Biochemist: The target is tRNA (guanosine(18)-2'-O)-methyltransferase: MIEEQHLLTYLEGFITQERKERFSQILAQRTQYFTVAIEDIFQMHNTSAVVRTCEVFGVQTTHIIEKKYGKRLDSKIAMGAEKWVTIKRYSNTQSCIEELKLQGYRIVATVPAPSAIPLEHFNIDAKSAFFFGTERDGLSQEVISQADEFLTIPMVGFTESLNISVSVAIILQYLTNKLRKSSINWRLSKEEELLLQLQWTKNSVRSLTDVLSRYYSTKKL

The starting nanobody, numbered sequentially along its chain, is: QVQLVESGGGSVQAGGSLRLSCAASGSDFILYSVGWFRQAPGKEREGVAALAVKSGNTYYANSVKGRFTVSLDNAKNTVYLQMNSLKPEDTALYYCAALARLRDSSSGGSGDQYWGQGTQVTVSA

All structures and changes in binding here come from computation, not measurement.

Trial 1 swaps N57L in the binder's CDR2. What happens?

Structural biologist: It comes out far behind in the prediction. N57 hydrogen-bonds to and rests against the target's E149, whereas the variant has no reliable pose. Leucine cannot donate that bond, which probably matters beside a carboxylate.

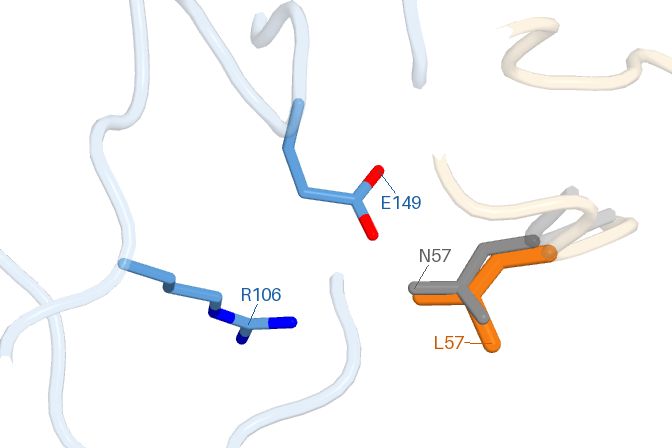
N57L near target R106 and E149, with the old side chain gray, the new one orange and target residues blue. Each close-up shows one of several predicted models, with close polar atoms joined by dashes; the discussion ignores those that don't recur across predictions.

Biochemist: Trial 2 pairs Y32S in CDR1 with A50I in CDR2.

Structural biologist: The pair is predicted to stabilize the complex greatly, and becomes the parent. Y32 lies against target I144 and F150, while serine keeps only F150. Isoleucine fills out against target S115, which alanine only grazes, and the binder's R101 gains contact with target I144 and S145. The added bulk at 50 may help, but neither swap is tested alone.

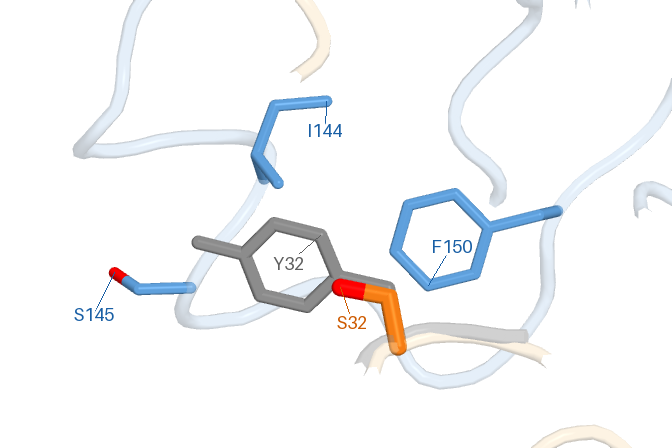
Y32S with target I144, S145 and F150.

Biochemist: And trial 3, K54F in CDR2?

Structural biologist: That falls far behind in the prediction, with no convincing placement. Although close to the target's positive K101, K54 forms a salt bridge with target D148 and a hydrogen bond to the Q146 backbone. Phenylalanine can do neither, which likely outweighs any relief from repulsion.

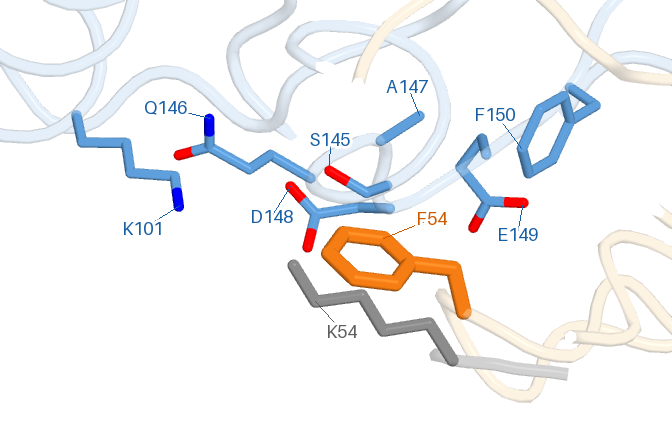
K54F, laid onto the parent's pose, near target K101, Q146 and D148.

Biochemist: Trial 4 puts L99E and G109E into CDR3.

Structural biologist: They are predicted to destabilize the complex severely, leaving its arrangement uncertain. L99 nestles against target A113 and F150, and G109 makes a backbone hydrogen bond with target D137. Charge in a greasy patch could be responsible, as could glutamate beside aspartate.

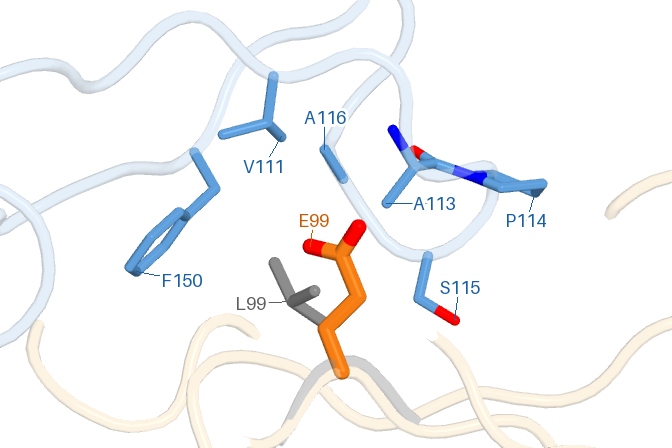
L99E, laid onto the parent's pose, near target A113 and F150.

Biochemist: What about trial 5, Y59H in CDR2 with L99S?

Structural biologist: This variant also lands far behind in the prediction and lacks a dependable pose. Y59 covers target P118 and H121, and L99 sits on target A113 and F150. Both replacements are smaller and more polar, so lost hydrophobic contact is plausible at either site.

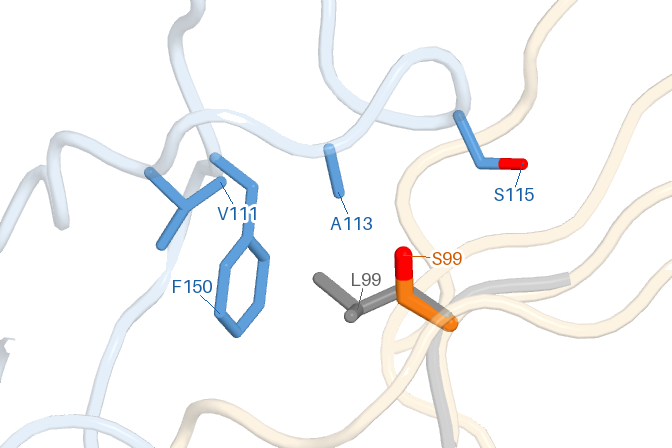
L99S, laid onto the parent's pose, near target A113 and F150.

Biochemist: Trial 6 combines A52I in CDR2 with G108R in CDR3.

Structural biologist: It comes out ahead in the prediction, and both swaps carry forward. A52 only brushes target D148 and E149, but isoleucine reaches the hydrophobic I117 and F150. Position 108 stays peripheral, with arginine just skimming target Q141. The contacts suggest 52 contributes more, without proving it.

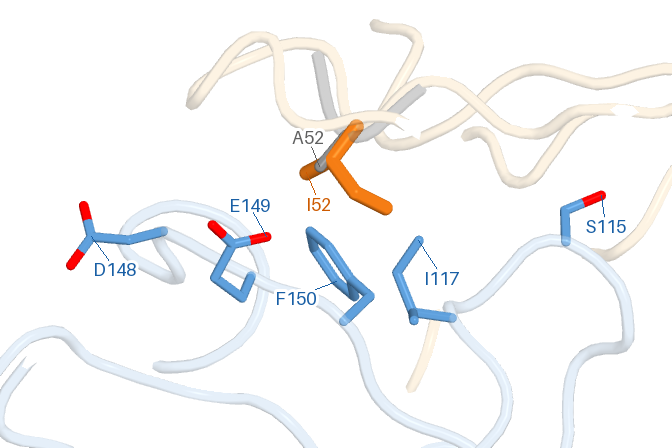
A52I with target I117, D148, E149 and F150.

Biochemist: Trial 7 is I50K with S107F in CDR3.

Structural biologist: The prediction puts it far behind, and no trustworthy pose emerges. In the parent, I50 fits against target S115 and I117, while S107 hardly meets target Q141. Lysine may bury an unpaired charge, though the bulky phenylalanine could also disturb the loop.

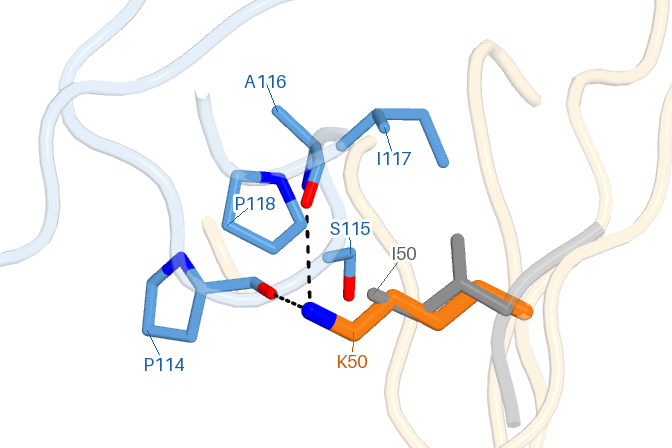
I50K near target S115, A116 and I117.

Biochemist: How does trial 8 fare, with S55Y in CDR2 and G109Y?

Structural biologist: It is predicted to destabilize the complex strongly, and the nanobody docks differently. S55 hydrogen-bonds to target E149 and the D148 backbone, but tyrosine keeps only the E149 bond. G109's backbone bonds to target D137 and Q141 give way to a ring resting on target A126. One or both sites may lack room for tyrosine.

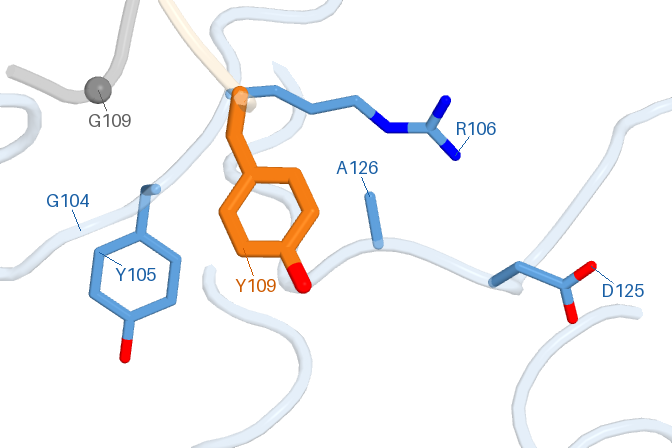
G109Y near target Y105, R106 and A126, with the old binder laid onto the new pose.

Biochemist: Trial 9 makes one CDR3 swap, Q113F.

Structural biologist: In the prediction it ends up far behind, without a settled binding mode. The binder's Q113 lies along target A113 and P114 and hydrogen-bonds to both the backbone and side chain of S115. A phenyl ring could supply contact but no such bonds, which probably explains the loss.

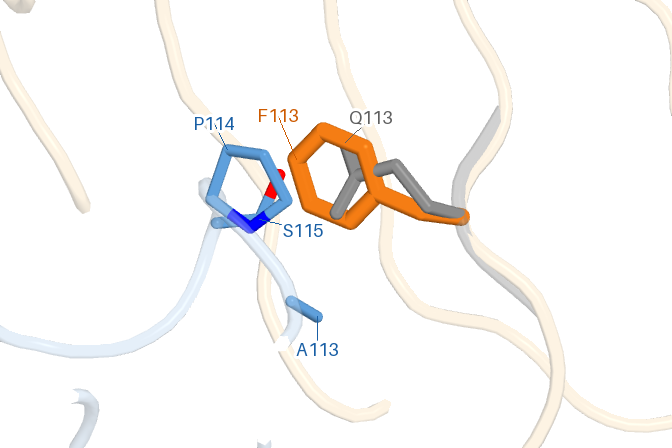
Q113F, laid onto the parent's pose, near target A113, P114 and S115.

Biochemist: Trial 10 is S32Y, restoring the original residue.

Structural biologist: Tyrosine is predicted to stabilize the complex and joins the parent. Serine contacts only target F150, whereas the ring also spans I144 and S145 and hydrogen-bonds to Q141. This hints that A50I drove the gain in trial 2, although the background has since changed.

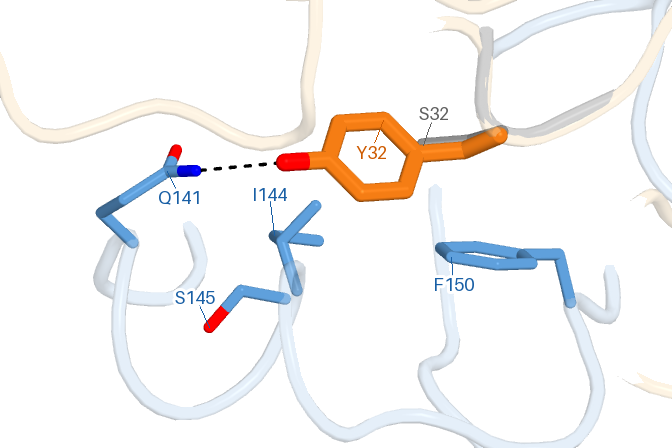
S32Y with target Q141, I144, S145 and F150.

Biochemist: Trial 11 reverts two more, I50A and R108G.

Structural biologist: Together they come out far behind in the prediction. Alanine gives up isoleucine's fit against target S115 and I117. In this parent, R108 forms a salt bridge with target E39 and leans on D137 and S140, whereas glycine only grazes Q141. Either loss could matter, so the larger residues stay.

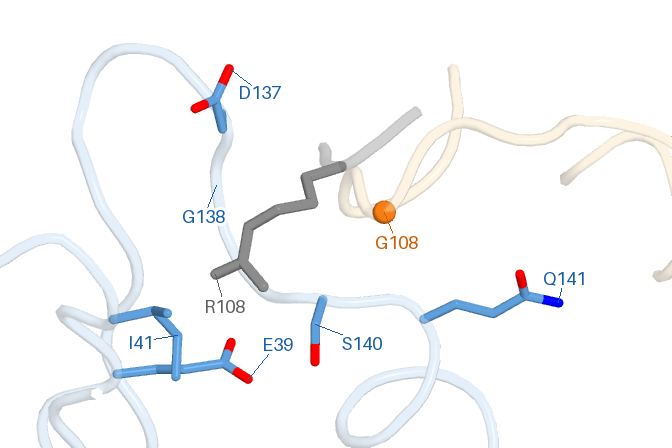
R108G with target E39, D137, S140 and Q141.

Biochemist: What does S33Q in CDR1 do in trial 12?

Structural biologist: It is predicted to destabilize the complex substantially. Glutamine keeps serine's hydrogen bond to the target's S115 backbone, but the binder's F37, I50 and I52 lose contact with target P114, S115 and I117, respectively. Despite new contacts elsewhere, the longer side chain seems to wedge its neighbors away.

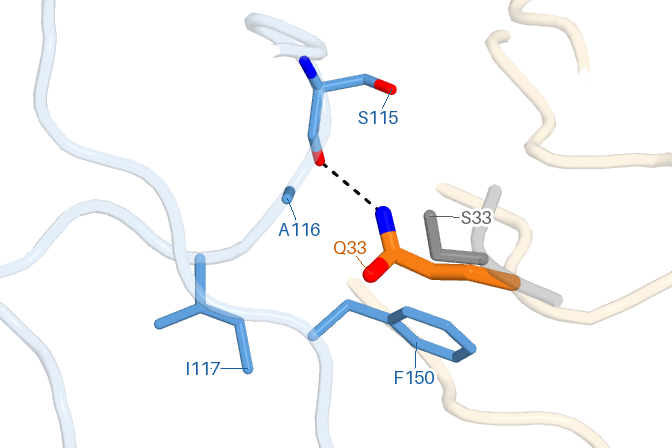
S33Q with target S115, A116, I117 and F150.

Biochemist: Trial 13 is R101I, in CDR3.

Structural biologist: That one comes out behind in the prediction. R101 hydrogen-bonds to target Q141 and the L139 backbone while lying on I144. Isoleucine touches Q141 and I144 but makes neither bond, and the binder's Y32 loses its bond to Q141 too. New bonds from binder S110 to target L139 apparently do not compensate.

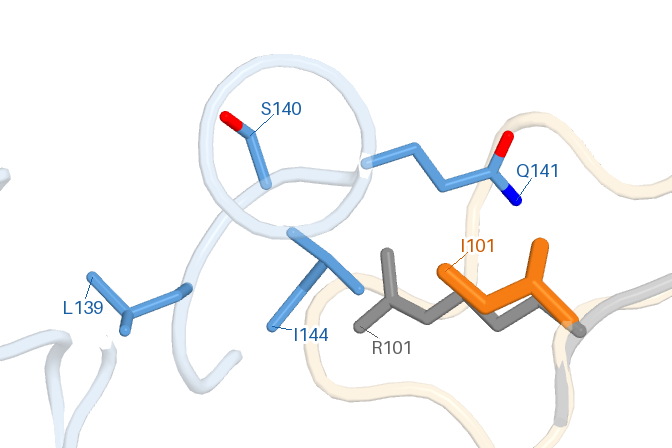
R101I with target L139, Q141 and I144.

Biochemist: And S33E with R108H, in trial 14?

Structural biologist: A large destabilization of the complex is predicted, with no credible pose. S33 bonds to the target's S115 backbone, and glutamate brings charge and length to a spot that already seems tight for glutamine. Histidine, shorter and mostly neutral, is unlikely to keep R108's salt bridge with target E39. Their effects cannot be separated.

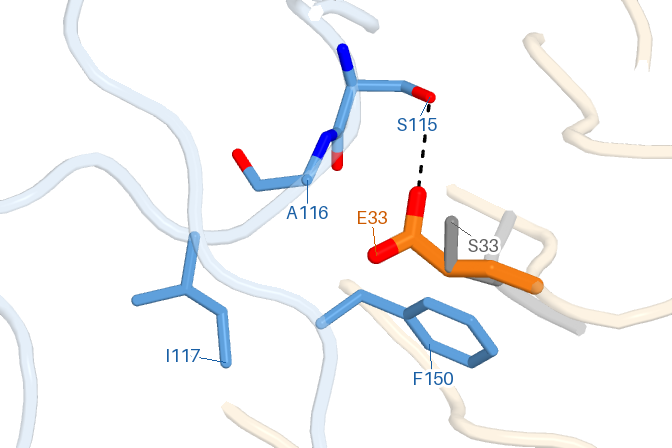
S33E near target S115, I117 and F150.

Biochemist: Trial 15 brings I52F together with S110M in CDR3.

Structural biologist: They come out ahead in the prediction and are kept. Phenylalanine retains isoleucine's contacts with target I117 and F150 and adds D148 and E149. Methionine retains serine's contacts with target V111 and P112 and extends to I144. The binder's Y32 and K54 lose hydrogen bonds to target Q141 and Q146, respectively, but broader packing from either or both swaps appears to outweigh that.

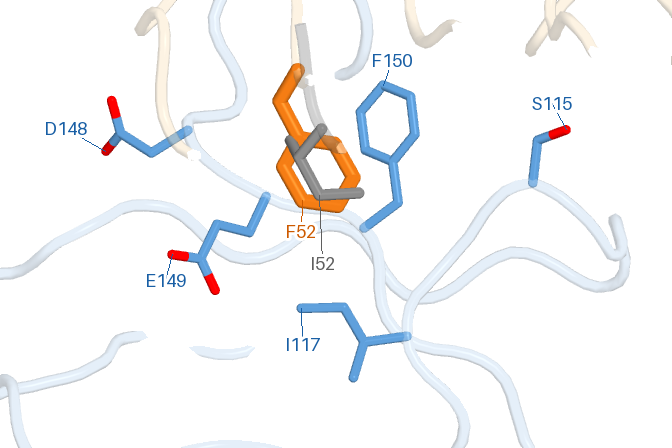
I52F with target I117, D148, E149 and F150.

Biochemist: Which design is best overall?

Structural biologist: The one from trial 15, which comes out far ahead of the start in the prediction, with a confidently modelled interface. Its net swaps are A50I, A52F, G108R and S110M.

Its sequence is: QVQLVESGGGSVQAGGSLRLSCAASGSDFILYSVGWFRQAPGKEREGVAILFVKSGNTYYANSVKGRFTVSLDNAKNTVYLQMNSLKPEDTALYYCAALARLRDSSSRGMGDQYWGQGTQVTVSA

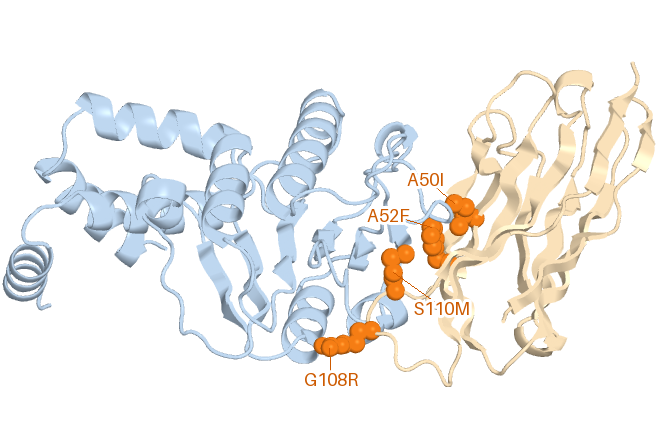
The final complex, with the target pale blue, the binder pale orange and side chains that differ from the start as orange spheres.

Biochemist: So what does this target want from a binder?

Structural biologist: The predictions favor hydrophobic coverage of the target's V111 to P118 loop, I144 and F150. Binder Y32, I50, F52, Y59, L99 and M110 provide it, with framework F37 and W115 against target P114. Of those, only 32 is tested alone, and it prefers tyrosine to serine.

They also favor keeping the binder's polar partners: a small S33 and the amide of Q113 at target S115, K54 and S55 near D148, N57 at E149, and R101 at Q141. R108 is less certain, since its salt bridge with target E39 is absent from the final model.

The predictions disfavor hydrophobic replacements at binder positions 54, 57, 101 and 113, and a longer side chain at 33. On weaker evidence from paired swaps, they also argue against charge at 50 or 99 and bulk at 55 or 109.